Side-chain changes in a minibinder designed against bacterial TsaE

The target is the tRNA threonylcarbamoyladenosine biosynthesis protein TsaE: MQEERILRSEDDTIEFAKELAPKLKKGDVLALYGELGTGKTFFTQQLCKFLGVRENVSSPSYVLMNEYIGNYNIYHLDLYRLDAAEEVLELGLYDLFKDAITIIEWPEIADGMLPENTIHIYFEFIDQNRKVRISK

The starting binder has 83 residues: GIKLSPEERERQKDFRRREFFEYLREQSAIAREAFRRGIEDHGEEAAVEFAKEKQARALELLRLLRRAARSGDFSEFERLLNQ

Co-folded model of the target and the binder:
């Protein structure tokens, strides 16, 4: 899955999440890249909504991981505060990936450790809009 | 510390990772509920401080687990986990 899209409004982000959600299945991993304010959290909220999550979705920046229940179990991780790649390994991410859909914010420290089937989603500013790029 | 065979070390490591993972699941649920109630009852600042304390403990456990995985001695990890 490879595509690029300009997101001109929150409605465009909602449509992107709506299109992506039905393509996901147990075991899928989404790695979300982008600076603060590029729309990662809003996208995650919309994606989880379309995956059947009814509770509030927020960044797990005050904990290492949130768990939500929707059409699937969903693990929502924020790796920003980890200091070393060994810490990523000790989370046991392989077991997490098998059981659920896993959404990882700030995945850079886990580079090279993510499953081959990881969906990489890059958010960036472009003028007054955002650009999203999906690659595998 | 107890001397473990390579196979016993690997099983112990796998077991303790699963314990840490279950800890994260439980603490995530507790922190989210406490955060929600804290905003209603005590305000966002108190809820944030409670969540930071939970994060600090989780990070300490993770770092103990990483050290124990290298040394084969999981006693400090187990002690903190069961506090």
């Amino acid at each position: 899955m490879q595509e690029e899209r300009i997101l001109r409004s929150e409605d465009d982000t909602i449509e992107f999440a709506k299109e992506l959600a039905p393509k996901l299945k147990k075991g899928d991993v989404l790695a979300l890249y982008g600076e603060l304010g590029t729309g990662k959290t809003f996208f995650t909220q919309q994606l989880c909504k379309f995956l059947g999550v009814r509770e509030n979705v927020s960044s797990p920046s005050y904990v290492l991981m949130n768990e939500y229940i929707g059409n699937y179990n969903i693990y929502h991780l924020d790796l920003y505060r980890l200091d070393a790649a060994e810490e990523v390994l000790e989370l046991g991410l392989y077991d997490l990936f098998k059981d659920a859909i896993t959404i990882i914010e700030w995945p850079e420290i886990a580079d090279g450790m993510l499953p081959e089937n990881t969906i990489h989603i890059y958010f960036e500013f472009i003028d007054q809009n955002r650009k999203v790029r999906i690659s595998k | 510390g107890i001397k473990l065979s390579p196979e016993e070390r690997e099983r112990q490591k796998d077991f303790r990772r699963r314990e840490f993972f279950e800890y994260l699941r439980e603490q995530s649920a507790i922190a989210r509920e406490a955060f929600r109630r804290g905003i209603e009852d005590h305000g966002e600042e108190a809820a944030v401080e409670f969540a930071k304390e939970k994060q600090a403990r989780a990070l300490e456990l993770l770092r103990l687990l990483r050290r124990a995985a290298r040394s084969g001695d999981f006693s400090e990890f187990e002690r903190l986990l069961n506090q």

The target site includes a loop bearing Tyr62, Val63 and Leu64, a largely hydrophobic patch of Met65, Tyr75 and Leu96, and an acidic helix bearing Glu86, Glu87 and Glu90. Two binder helices lie across it. All structures and binding outcomes here are computed predictions, not laboratory measurements. Each round alters the baseline, the best binder so far, and residues belong to the binder unless assigned to the target.

Round 1 introduces p.Ala31Ser, p.Arg32Gln, p.His42Glu and p.Gln55Glu. Predicted engagement with the target intensifies greatly. Residue 55, on the second helix, keeps its packing against target Tyr62 and Val63 but trades a hydrogen bond to the backbone of target Ser61 for a salt bridge with target Arg81. That charge pair plausibly helps, though its effect is not isolated. Gln32 gives up the arginine's salt bridge to target Glu55, while Ser31 and Glu42 make no lasting contact. All four changes enter the baseline.

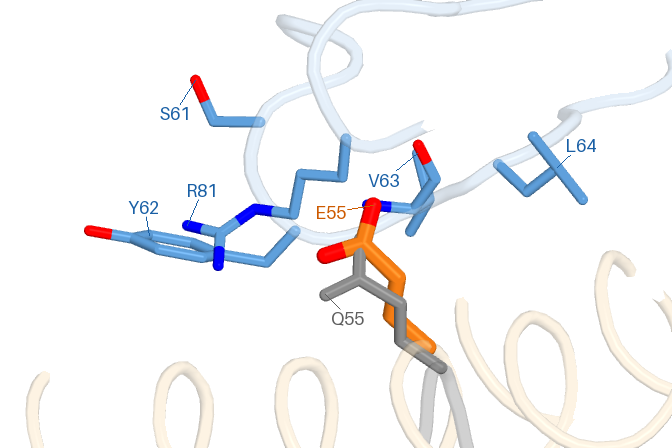
Change p.Gln55Glu beside target Tyr62, Val63 and Arg81, with the old side chain gray, the new one orange and target residues blue. The close-ups each come from a single predicted structure, whose polar contacts are dashed; the text follows the consensus of the predictions, so the two can differ.

Round 2 puts p.Arg17Tyr, p.Val48Met and p.Glu55Ile into the binder, and predicted affinity falls sharply. The variant cannot be placed reliably, so its contacts are unknown. In the baseline, Arg17 pairs with target Glu90 and Glu55 with target Arg81, and neutral replacements can form neither salt bridge.

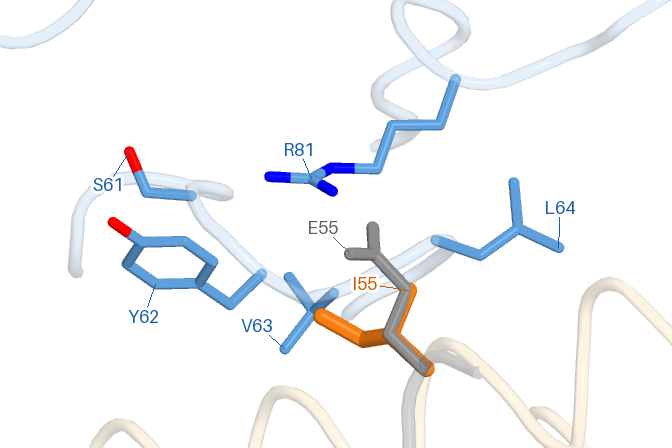
Change p.Glu55Ile, overlaid on the earlier pose, near target Tyr62, Val63 and Arg81.

Round 3 assesses p.Arg17Tyr, p.Phe21Arg, p.Arg25Glu and p.Glu55Lys. Modelled binding is far weaker than the baseline's, with no dependable structure. Arg25 ordinarily pairs with target Glu67, so the reversals at 25 and 55 would both confront like charges. Arg21 would also bring charge into the pocket of target Tyr75, Leu96 and Phe97.

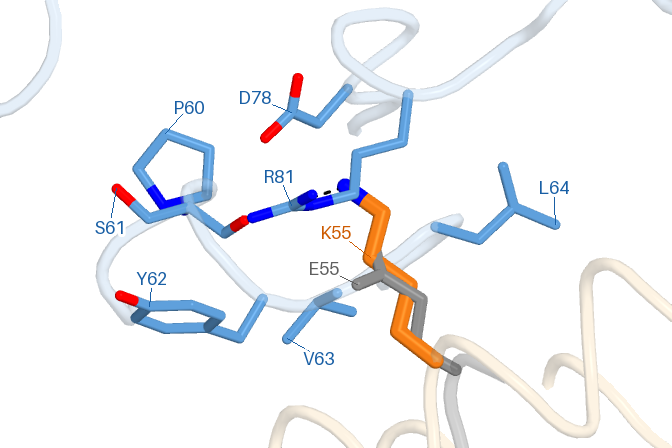
Change p.Glu55Lys near target Tyr62, Asp78 and Arg81.

In round 4, with p.Phe20Leu, p.Ala51Glu and p.Lys52Ala, predicted recognition is much poorer. The binding mode is uncertain. Phe20 had rested on target Leu64, and Ala51 and Lys52 on target Tyr62. Shortening two side chains and charging the third may spoil the fit around this loop.

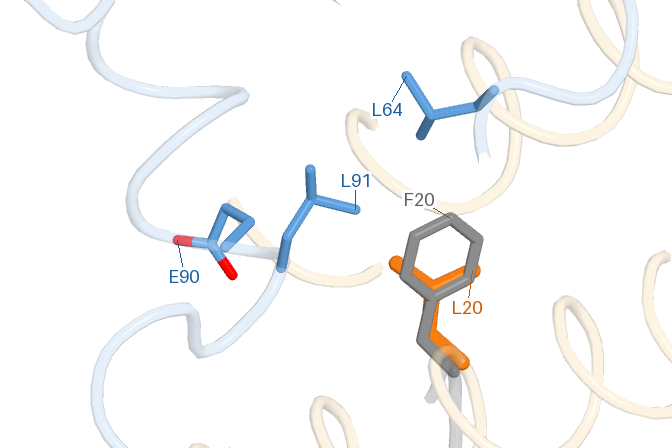
Change p.Phe20Leu near target Leu64, Glu90 and Leu91.

Round 5 combines p.Arg25Asn, p.Ala51Tyr, p.Glu55Ser and p.Arg66Lys. The computed interaction loses much of its strength, and no trustworthy complex emerges. The salt bridges at 25 and 55 become impossible, and Tyr51 may crowd target Tyr62. Lys66 keeps the charge that paired Arg66 with target Glu87, but cannot be judged separately.

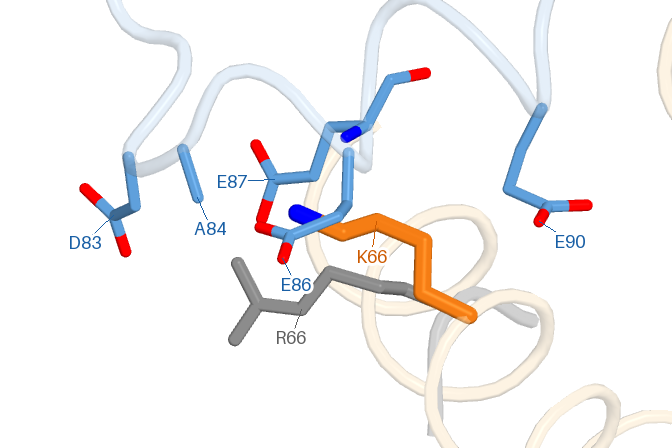
Change p.Arg66Lys, superimposed on the earlier pose, near target Glu86, Glu87 and Glu90.

Round 6 brings p.Arg18His, p.Phe21Tyr and p.Arg25His, all on the first helix. Predicted engagement fades markedly, leaving the placement in doubt. Histidine is shorter than arginine and mostly neutral, so it may neither reach target Leu96 from 18 nor pair with target Glu67 from 25. Tyr21 adds a hydroxyl that could be costly to bury.

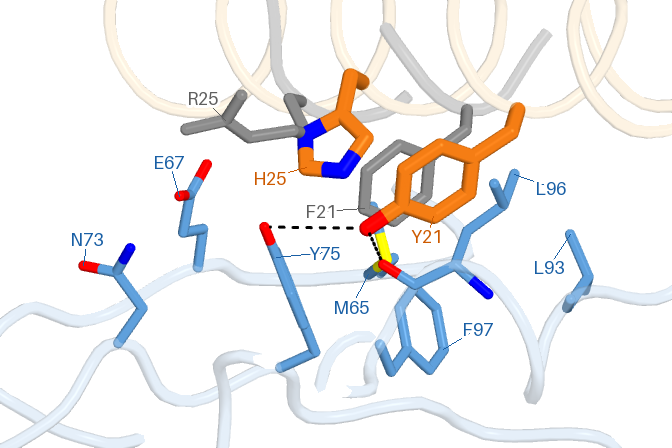
Changes p.Phe21Tyr and p.Arg25His near target Met65, Glu67, Tyr75 and Phe97.

With p.Ile30Val, p.Glu55Gln, p.Arg63Lys and p.Leu65Phe in round 7, expected affinity drops steeply. Gln55 recovers the backbone hydrogen bond to target Ser61 but loses the pairing with target Arg81. Lys63, although still positive, drops the arginine's salt bridges to target Asp83 and Glu87. Phe65 lies against target Leu91 instead of Glu90, and Arg17 loses its bridge to that glutamate. Position 30 stays out of contact, so the lost charge pairs are a likelier cause.

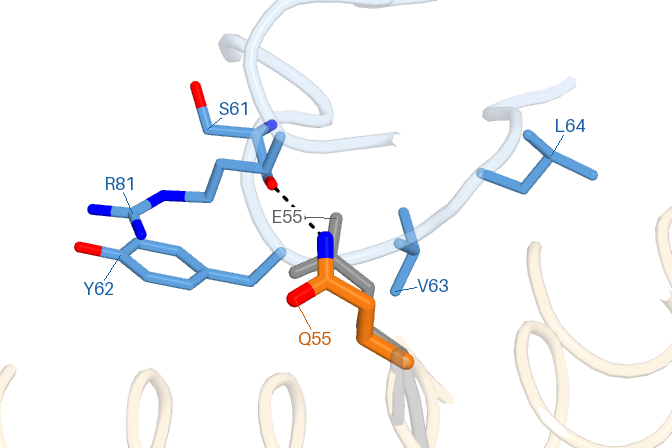
Change p.Glu55Gln near target Ser61, Tyr62 and Arg81.

Round 8 tests p.Arg25Leu, p.Ala51Asn, p.Ala58Phe and p.Leu62Met. Predicted binding is far below the baseline's, and the arrangement is unresolved. Leu25 cannot pair with target Glu67, and Phe58 adds bulk where alanine had no steady partner. Flexible methionine may fit less well than Leu62 against target Leu82, Glu87 and Leu91.

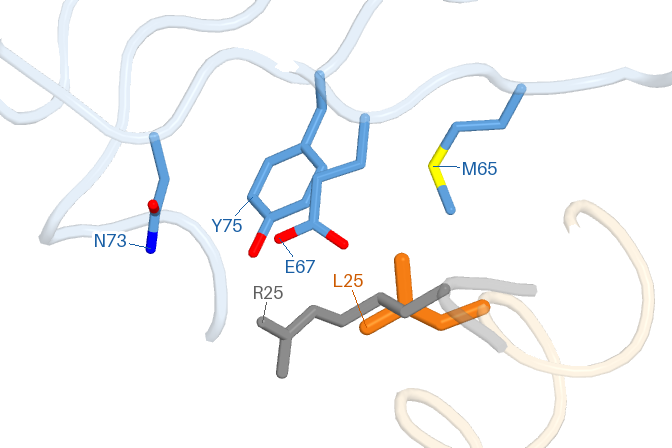
Change p.Arg25Leu near target Met65, Glu67 and Tyr75.

In round 9, with p.Gln32Arg, p.Glu55Gln, p.Leu62Phe and p.Arg63Lys, modelled recognition is far poorer. No reliable structure results. The changes at 55 and 63 repeat those that accompanied lost salt bridges in round 7, and Phe62 may overfill the space beside target Leu82 and Leu91.

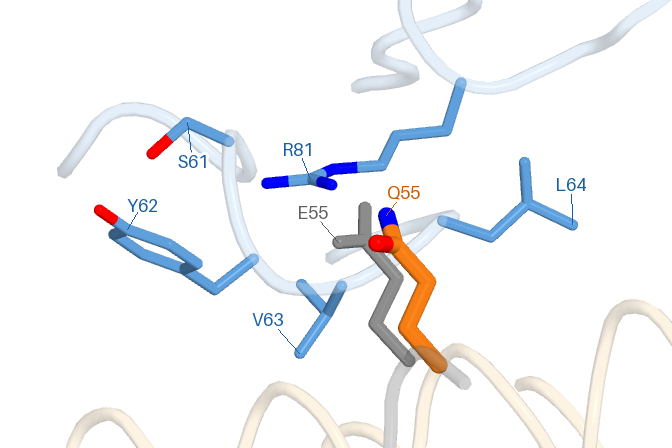
Change p.Glu55Gln among target Tyr62, Val63 and Arg81.

Round 10 applies p.Ser28Pro, p.Leu59Phe and p.Arg63Lys. The predicted interaction weakens greatly, without a credible placement. Ser28 had hydrogen-bonded to the backbone of target Glu67, whereas proline offers no donor and tends to kink a helix. The other changes may disturb the surroundings of target Arg81, which both Leu59 and Arg63 had touched.

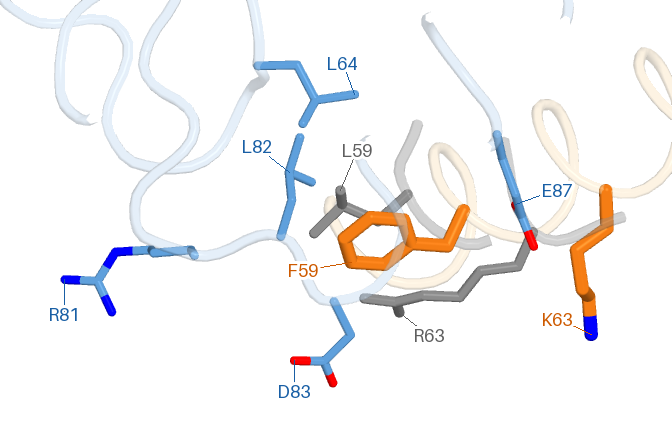
Changes p.Arg63Lys and p.Leu59Phe near target Arg81, Asp83 and Glu87.

Round 11 makes p.Glu55Val, p.Leu65Met and p.Arg66Ile. Computed engagement declines sharply, and the new contacts cannot be established. Branched hydrophobic residues at 55 and 66 cannot pair with target Arg81 and Glu87, and may leave those charges poorly compensated.

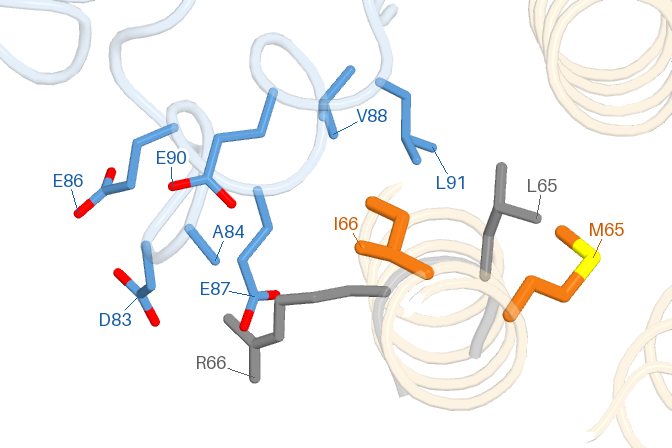
Changes p.Arg66Ile and p.Leu65Met near target Glu86, Glu87 and Glu90.

When round 12 installs p.Arg18Met, p.Lys52Gln, p.Glu55Ala and p.Arg66Gln, predicted affinity falls a long way. Ala55 only grazes target Tyr62, Val63 and Arg81, and Met18 only grazes target Leu96. Gln52 preserves the packing on target Tyr62. Gln66 lies against target Glu86 and Glu90 but loses the bridge to target Glu87, which suggests that touching the acidic helix is no substitute for matching its charge.

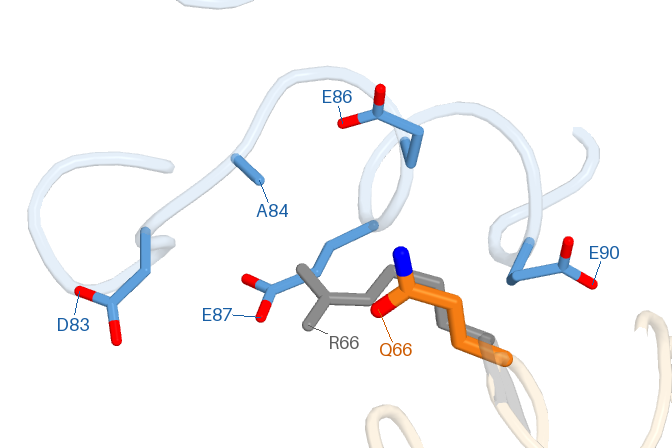
Change p.Arg66Gln near target Glu86, Glu87 and Glu90.

Round 13 examines p.Leu24Val, p.Leu62Arg and p.Leu65Lys. Modelled binding is much weaker, with no well-defined complex. Valine may fall short of target Leu64 and Met65, which Leu24 covers. Positive charge might seem suited to the acidic helix, but Arg62 would also face target Leu82 and Leu91.

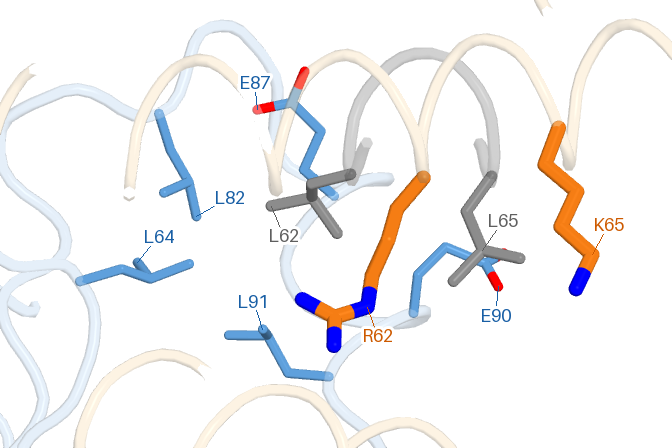
Changes p.Leu62Arg and p.Leu65Lys, laid onto the earlier pose, near target Leu82, Glu87, Glu90 and Leu91.

In round 14, with p.Phe21Arg, p.Gln32Arg, p.Leu59Phe and p.Arg66Phe, predicted recognition is much worse. The binder's position is again uncertain. The changes at 21 and 66 plausibly mismatch both surfaces, offering a charge to the hydrophobic pocket and an aromatic ring to the glutamates.

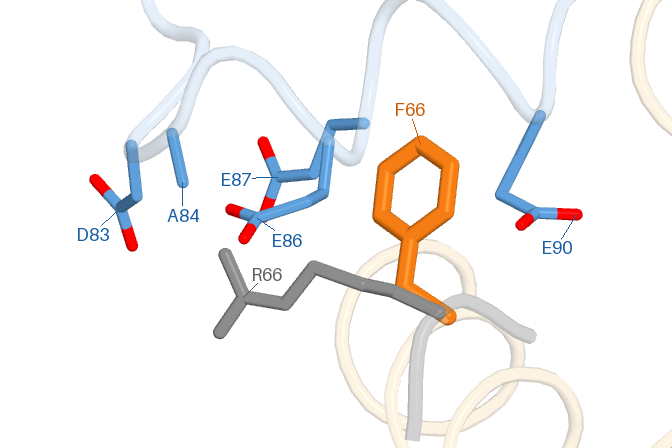
Change p.Arg66Phe, overlaid on the earlier pose, near target Glu86, Glu87 and Glu90.

Round 15 joins p.Phe21Trp, p.Arg25Gln, p.Leu65Phe and p.Arg66Met. The modelled interaction loses a great deal of strength. Trp21 actually reaches further, adding target Leu77, Leu91 and Leu93 and a hydrogen bond to the Leu91 backbone, and Gln25 hydrogen-bonds to target Tyr75. However, the salt bridges from 25 to target Glu67 and from 66 to target Glu87 vanish, as does the packing of Leu62 on target Leu82. These losses may outweigh the gains.

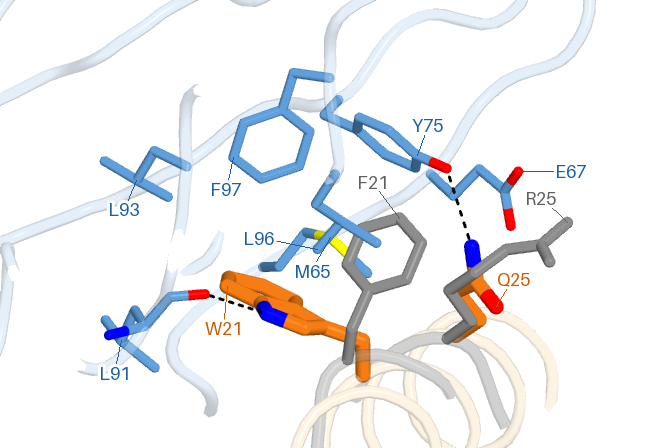
Changes p.Phe21Trp and p.Arg25Gln near target Glu67, Tyr75, Leu91 and Phe97.

Round 16 introduces p.Ala51Val, p.Lys54Gln and p.Ala68Gly. Predicted engagement intensifies. Val51 brushes target Val63, whereas alanine had packed on target Tyr62, and positions 54 and 68 have no steady partner before or after. Elsewhere, Gln32 gains a hydrogen bond to the backbone of target Glu67. The contacts do not clearly explain the gain, which may be indirect. All three changes join the baseline.

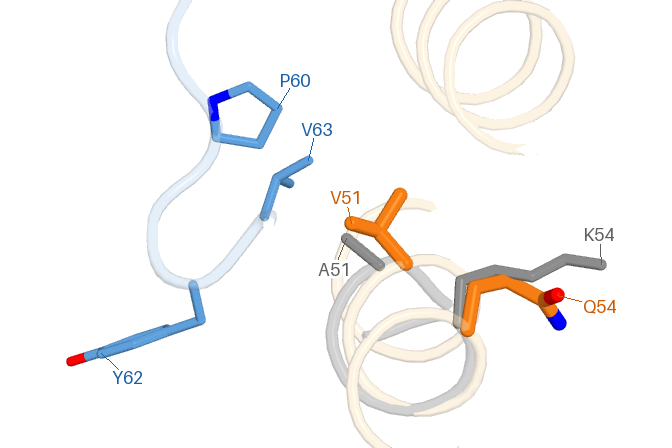
Changes p.Ala51Val and p.Lys54Gln near target Pro60, Tyr62 and Val63.

Round 17 puts in p.Phe21Leu, p.Leu24Met, p.Lys52Ala and p.Ala69Ser, and computed affinity falls heavily against this newer baseline. Leu21 no longer reaches target Tyr75, Ala52 scarcely meets target Tyr62, and Leu62 loses target Leu82. Met24 keeps the leucine's partners, and Ser69 gains a hydrogen bond to target Glu90, apparently too little to offset the thinner packing.

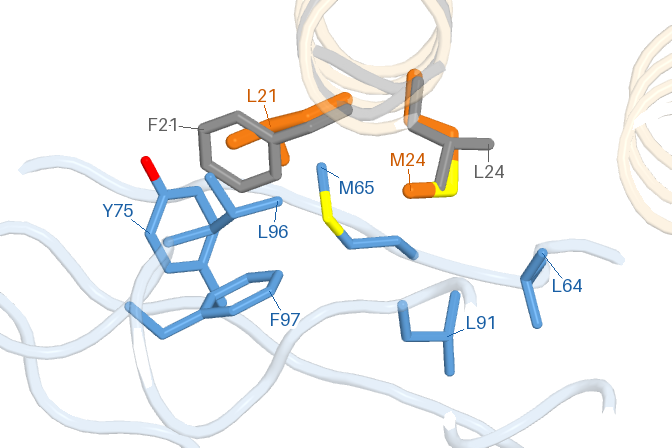
Changes p.Phe21Leu and p.Leu24Met near target Leu64, Met65, Tyr75 and Leu96.

The best design carries the changes of rounds 1 and 16 and is predicted to bind far better than the start, with a confidently modelled interface: GIKLSPEERERQKDFRRREFFEYLREQSAISQEAFRRGIEDEGEEAAVEFVKEQEARALELLRLLRRGARSGDFSEFERLLNQ

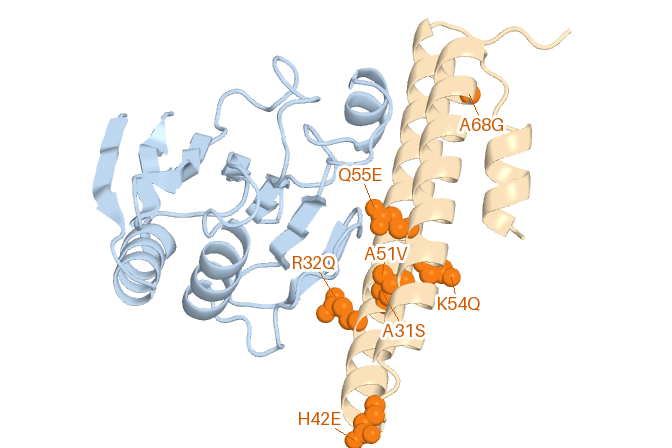
The final complex, with the target pale blue, the binder pale orange and side chains that differ from the start as orange spheres.

Because every round groups several changes, individual preferences remain inferences. The predictions favor a hydrophobic center, with Phe21 against target Met65, Tyr75, Leu96 and Phe97, Phe20 and Leu24 on target Leu64, and Leu62 against target Leu82 and Leu91. Around it they favor arginines at 17, 25 and 66, paired with target Glu90, Glu67 and Glu87, and hydrogen bonds from Ser28 and Gln32 to the target Glu67 backbone. Along target Tyr62 and Val63 they favor a long side chain at 52, glutamate at 55 and a small hydrophobic residue at 51. Every variant replacing Glu55 or Arg63 fares far worse, although their salt bridges are not evident in the final model. The predictions argue against neutralizing or reversing the paired charges, placing charge at 21 or 62, shortening the packing side chains, and putting proline at 28.